Student: The target is a MafI family immunity protein, with this sequence: MNKLNDTLNRLIEISKVLGLNDIDLNSAREYVMHNEYGLSFDTLITQLYEYDIEINIEFYELLVQIGKVLNLDENSYSFMKELIRDGKTIPKTVKDELSIVITSLKK

The starting minibinder is: GPVTPEEQAEIEAAVEEGAGGSTDPGLYFLAADIARKRILLERPDISDEHRAGLLAQLDRLLAAKEAHVEQ

Predicted complex (target, then binder):
Amino acid sequence: MNKLNDTLNRLIEISKVLGLNDIDLNSAREYVMHNEYGLSFDTLITQLYEYDIEINIEFYELLVQIGKVLNLDENSYSFMKELIRDGKTIPKTVKDELSIVITSLKK
Amino acid sequence: GPVTPEEQAEIEAAVEEGAGGSTDPGLYFLAADIARKRILLERPDISDEHRAGLLAQLDRLLAAKEAHVEQ
């Protein structure tokens, strides 16, 4: 199994639970299906930002880990820090999933 | 914010100029995404940090489109 493929699909599902619309989720999925993991990542972060969807510090950590795998300069996604708030609206299921995915990437 | 209906119309027009007549759905998909990034970059209130991110994304999109065309 392609670890990056699995990670991007999990990021997409987390984004869905956070409230991203289906059109943008499907665009990100299309990119994953064609092995365009960087473009999928870009789609998710830009559309989360445009819709002002709250993330937490663990979500940003996941972006950092994916960015490292993709060899991205942090400035290509650091604008996402503006979406980090107090985390009160972030479901426990998202927090649990983030912990699992981040741990998996650090192996 | 999200693209407006006016911005969406601009995206669709740019795709027709750049990819019109092609039967390749992958080219249309990439062209639409490129047009979206360019529209977002033209917004007057875009922060420097957001602009830097979008420019990096646009570079990756243009490289992917070039690779797609060469196949």

All structures and outcomes here are computed predictions, and none is confirmed by experiment. What does arginine in place of binder Leu40 do?

Tutor: Predicted affinity decreases, so leucine stays. Both side chains reach from the binder's second helix to target Glu50. Arginine adds a salt bridge to it, but binder His50 loses its hydrogen bond to that same glutamate, which may offset the gain.

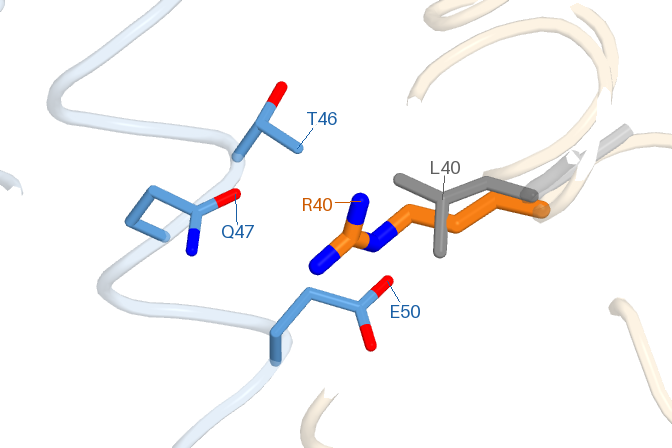
Arginine (orange) in place of binder Leu40 (gray), with target Thr46, Gln47 and Glu50 in blue. In every panel, a dashed line is a polar contact in that particular model; the text counts only contacts that most of the models share.

Student: And isoleucine in place of Leu40?

Tutor: It is predicted to bind worse. Isoleucine still touches target Glu50, so the contacts don't explain the loss. It does branch next to the backbone, which tends to suit helices poorly.

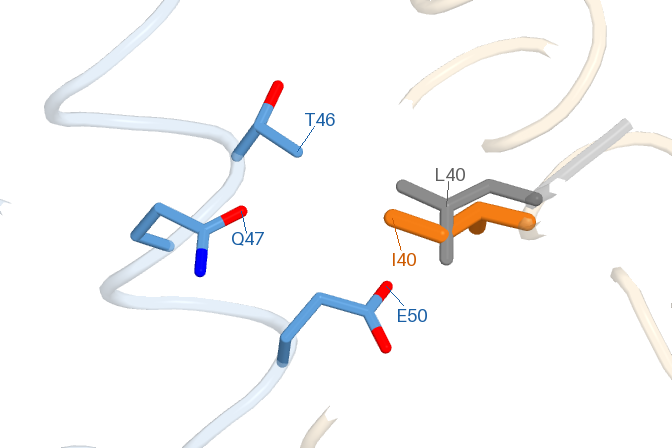
Isoleucine in place of Leu40, with target Thr46, Gln47 and Glu50.

Student: What about tryptophan in place of Arg60, in the binder's third helix?

Tutor: Predicted affinity is about the same, and arginine stays. Tryptophan gives up a salt bridge to target Asp42, keeps contact with target Leu72 and adds target Gly38 and Leu39. Binder Leu30 and Asp33 also meet Leu39, while losing a contact and a hydrogen bond, respectively, with target Tyr31. Gains and losses may cancel.

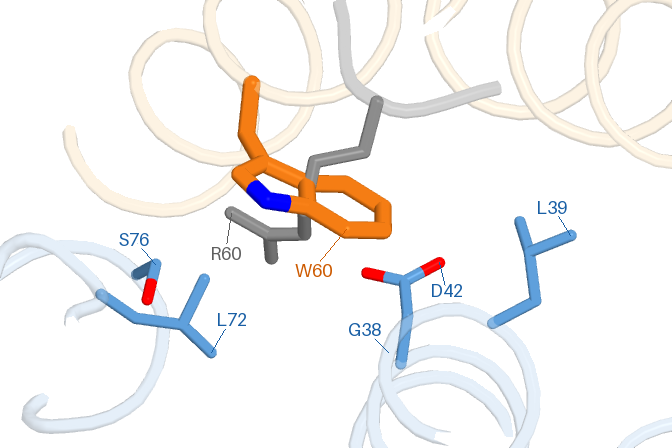
Tryptophan in place of Arg60, with target Gly38, Leu39, Asp42 and Leu72.

Student: Next door, how does glutamine in place of Leu61 fare?

Tutor: The change is computed to be unfavorable. Glutamine keeps leucine's contact with target Leu39 and adds a hydrogen bond to target Asp42. However, binder Leu30 and Asp33 shift as in the previous trial, losing the same interactions with target Tyr31, perhaps with less compensation.

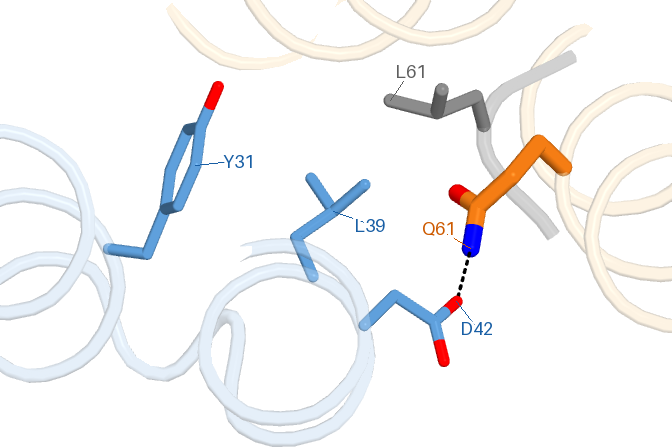
Glutamine in place of Leu61, with target Tyr31, Leu39 and Asp42.

Student: And methionine in place of Gln57, on the same helix?

Tutor: Predicted affinity increases, making this the best design so far. Glutamine's hydrogen bond to target Thr46 goes, but methionine stays against target Asp42 and reaches target Ile45 and Phe79. A flexible, nonpolar chain probably suits those two hydrophobic residues. Elsewhere, binder Lys37 meets Thr46, and binder His50 loses its hydrogen bond to target Glu50.

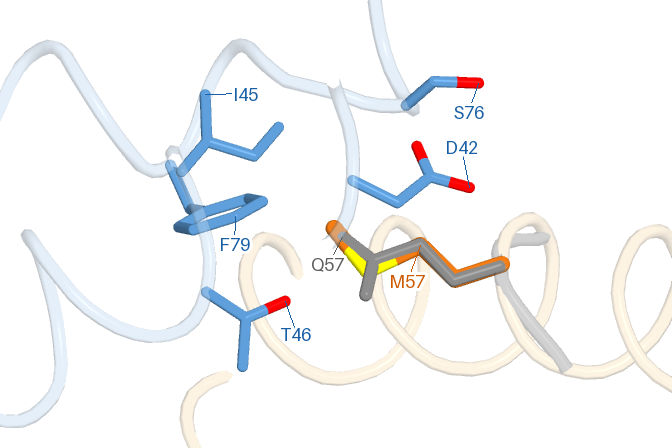
Methionine in place of Gln57, with target Asp42, Ile45, Thr46 and Phe79.

Student: With Met57 carried forward, what does leucine in place of binder Arg43 do?

Tutor: It is predicted to be severely damaging. This loop arginine forms a salt bridge with target Glu50, whereas leucine is uncharged and hardly reaches it. Losing that charge pair is the likely cause.

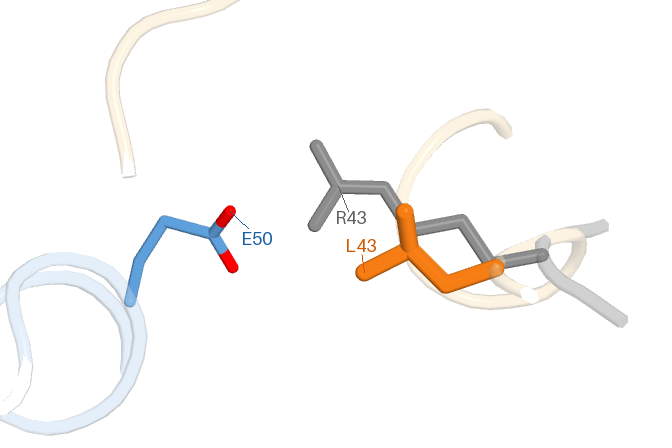
Leucine in place of Arg43, with target Glu50.

Student: How about lysine in place of Pro2, in the binder's opening loop?

Tutor: Predicted affinity is lower. Lysine lies against target Tyr51 as proline does, but target Glu50 loses both its hydrogen bond from the binder's Gly1 backbone and its contact with binder Leu40. A new hydrogen bond between binder Ser47 and target Glu82 apparently cannot compensate. Proline's rigidity may help position the chain's end.

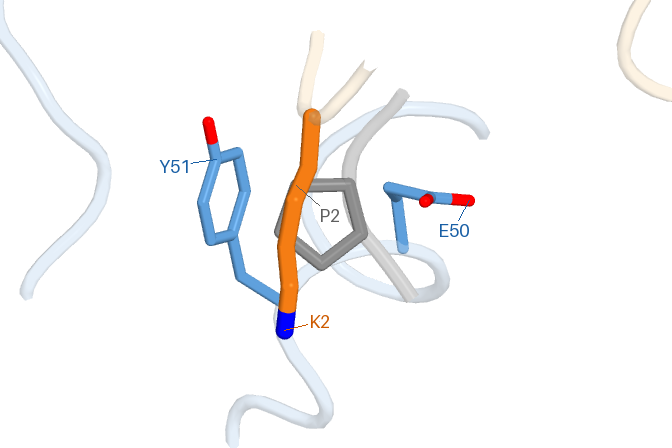
Lysine in place of Pro2, with target Glu50 and Tyr51.

Student: And tyrosine in place of Glu49, in the binder's third helix?

Tutor: That design is predicted to bind worse. Tyrosine keeps the contact with target Phe79 and removes a negative charge near target Glu82, but loses glutamate's hydrogen bond to target Ser78. That bond may matter more than the repulsion.

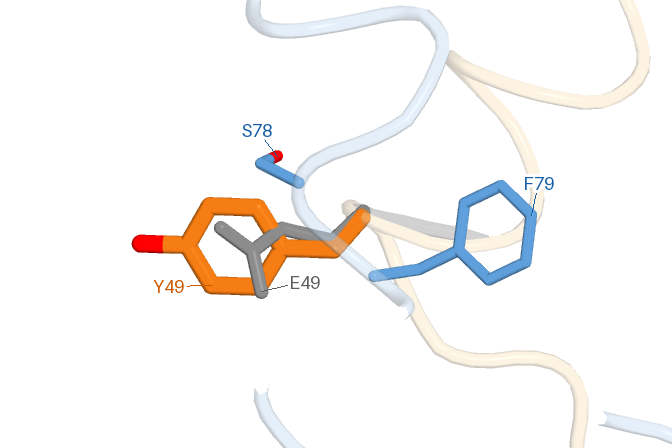
Tyrosine in place of Glu49, with target Ser78 and Phe79.

Student: What happens with valine in place of binder Leu40?

Tutor: Predicted affinity decreases sharply, although contact with target Glu50 persists. Valine branches next to the backbone like isoleucine and is shorter, so it may both weaken the helix and fill the space less well.

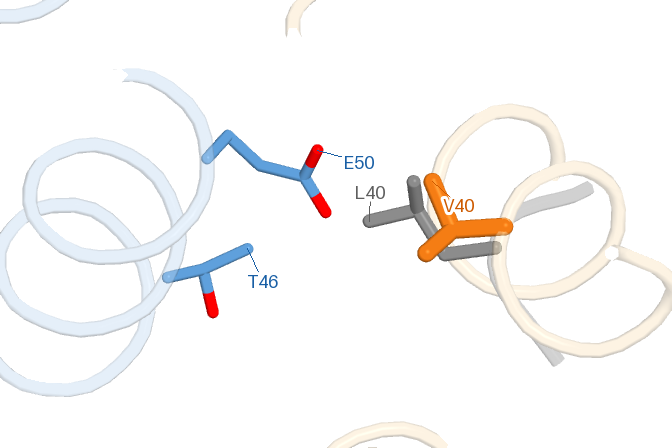
Valine in place of Leu40, with target Thr46 and Glu50.

Student: And serine in place of Gly53, in the binder's third helix?

Tutor: This is computed to be unfavorable. Glycine only grazes target Asn75, Ser76 and Phe79. Serine presses against the last two and hydrogen-bonds to the Ser76 backbone, but binder Glu49, Ala56 and Arg60 lose contact with target Phe79, Ser76 and Leu72, respectively. Even a small side chain may wedge the surfaces apart here.

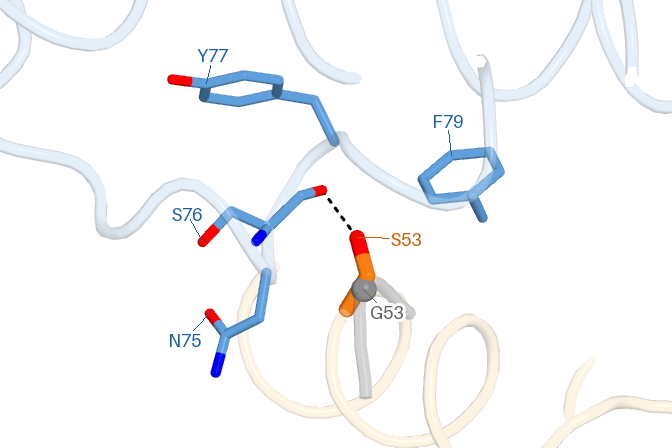
Serine in place of Gly53, with target Asn75, Ser76, Tyr77 and Phe79.

Student: What about glutamate in place of Ala32, in the binder's second helix?

Tutor: It is predicted to be advantageous and joins Met57 in the best design so far. Neither alanine nor glutamate touches the target consistently, so the contacts leave this gain unexplained.

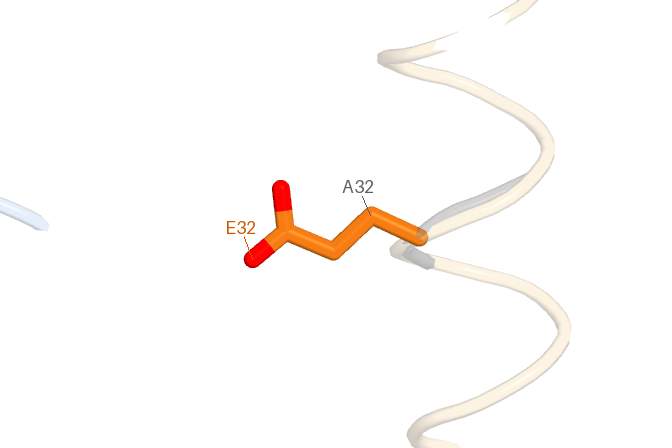
Glutamate in place of Ala32, with no target residue near enough to draw.

Student: On that helix, how does glutamine in place of Phe29 do?

Tutor: The change is predicted to be tolerated, without a gain, so phenylalanine stays. Its ring rests on target Ser27, Glu30 and Tyr31. Glutamine keeps the Tyr31 contact and hydrogen-bonds to the side chain and backbone of Ser27, so polar bonds seem able to replace some packing.

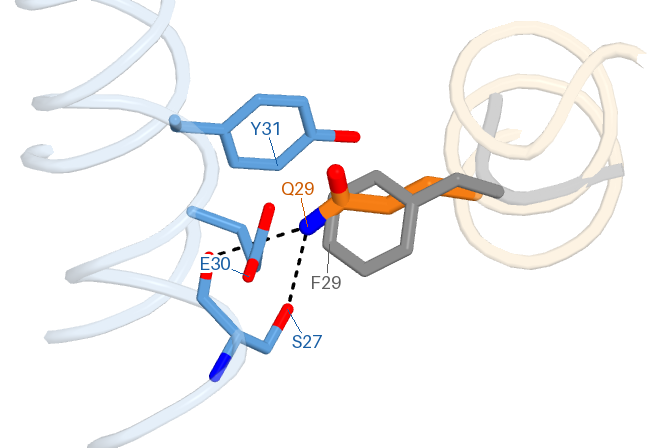
Glutamine in place of Phe29, with target Ser27, Glu30 and Tyr31.

Student: And glycine in place of binder Leu61?

Tutor: Predicted affinity hardly moves, and leucine is retained. Contact with target Leu39 nearly vanishes, while binder Ser47 gains a hydrogen bond to target Glu82. Leucine's packing looks dispensable, so the earlier penalty may reflect something glutamine introduces.

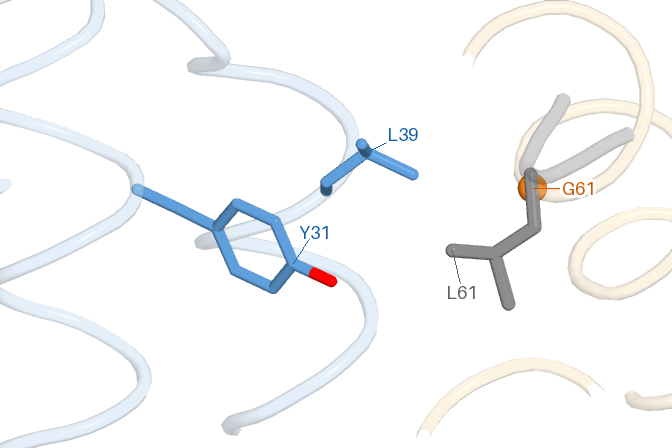
Glycine in place of Leu61, with target Tyr31 and Leu39.

Student: What does valine in place of His50 do, in the binder's third helix?

Tutor: It is computed to be neutral and is not carried forward. Both side chains sit against target Tyr49 and Phe79. Histidine's hydrogen bond to target Glu50 is already absent, so packing may be all that valine needs to supply.

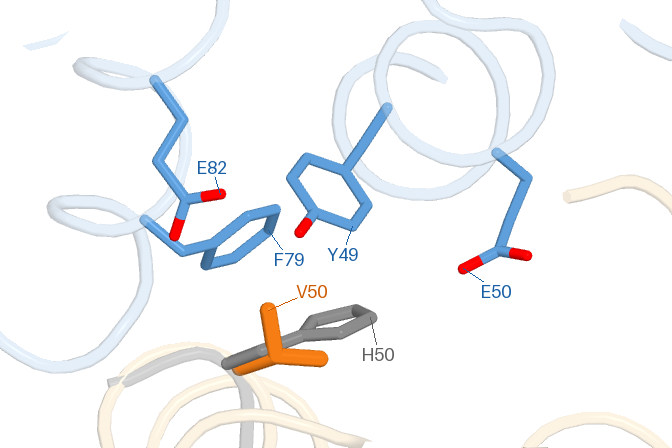
Valine in place of binder His50, with target Tyr49, Glu50 and Phe79.

Student: How about phenylalanine in place of Gly26, in the binder's second helix?

Tutor: Predicted affinity is higher, and this becomes the best design so far. Glycine has no lasting target contact, whereas the ring lies against target Tyr31 and His34, plausibly covering aromatic surface left open before. Binder Arg60 also gains a hydrogen bond to target Ser76.

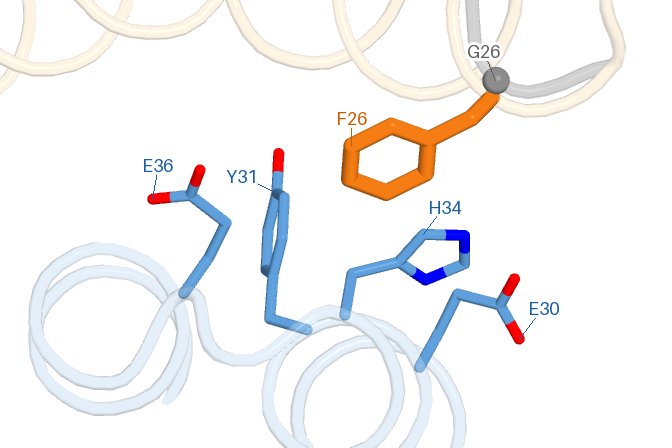
Phenylalanine in place of Gly26, with target Glu30, Tyr31, His34 and Glu36.

Student: And tyrosine in place of binder Leu40?

Tutor: It is predicted to bind about equally well, so leucine stays. Tyrosine keeps the contact with target Glu50, touches target Thr46 and hydrogen-bonds to target Gln47, while binder Ala56 and Arg60 lose their interactions with target Ser76. The site seems to accept a large, uncharged side chain that branches farther from the backbone.

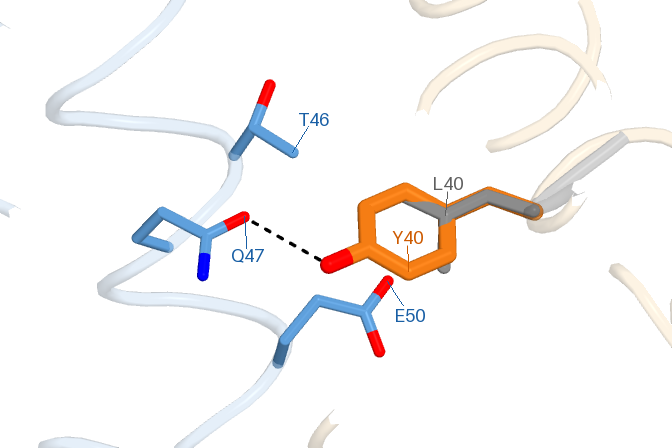
Tyrosine in place of Leu40, with target Thr46, Gln47 and Glu50.

Student: What about leucine in place of binder Phe26?

Tutor: Predicted affinity decreases. Leucine also touches target Tyr31 and His34, so the difference may lie in fit, with a flat ring covering those aromatic side chains better.

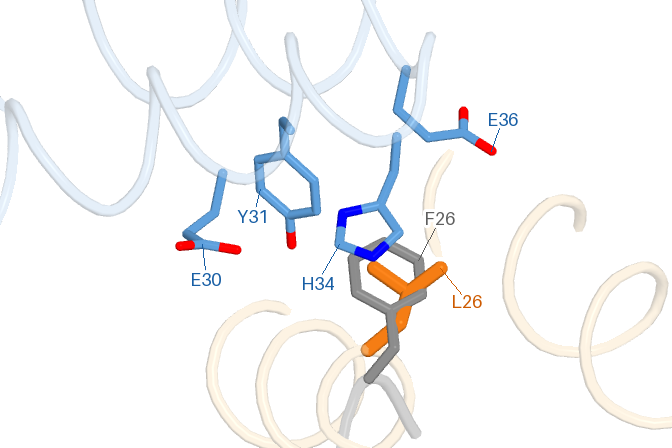
Leucine in place of Phe26, with target Glu30, Tyr31, His34 and Glu36.

Student: Which design is best overall?

Tutor: The one combining Phe26, Glu32 and Met57. It is predicted to bind far better than the start, and its interface is modelled with confidence. Its sequence is: GPVTPEEQAEIEAAVEEGAGGSTDPFLYFLAEDIARKRILLERPDISDEHRAGLLAMLDRLLAAKEAHVEQ

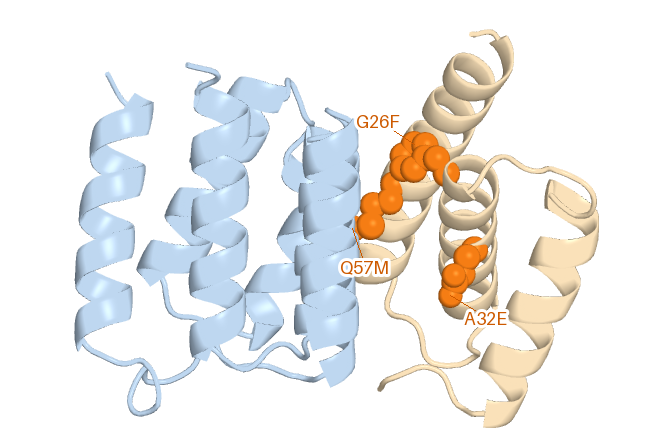
The final complex, with the target pale blue, the binder pale orange and the side chains that differ from the start as orange spheres.

Student: So what does this target want from a binder?

Tutor: The predictions favor an aromatic ring at binder position 26 against target Tyr31 and His34, and a flexible nonpolar chain at 57 against target Ile45 and Phe79. Around target Glu50, they favor binder Arg43 for its salt bridge, proline at 2, and leucine or tyrosine at 40. They also prefer glutamate at binder positions 49 and 32, the latter for no evident reason, while 29, 50 and 60 each accept a quite different side chain.

They disfavor isoleucine or arginine at binder position 40, glutamine at 61, and serine at 53, where glycine seems to let the surfaces sit close. Above all, they argue against valine at 40 and against giving up the charge pair at 43.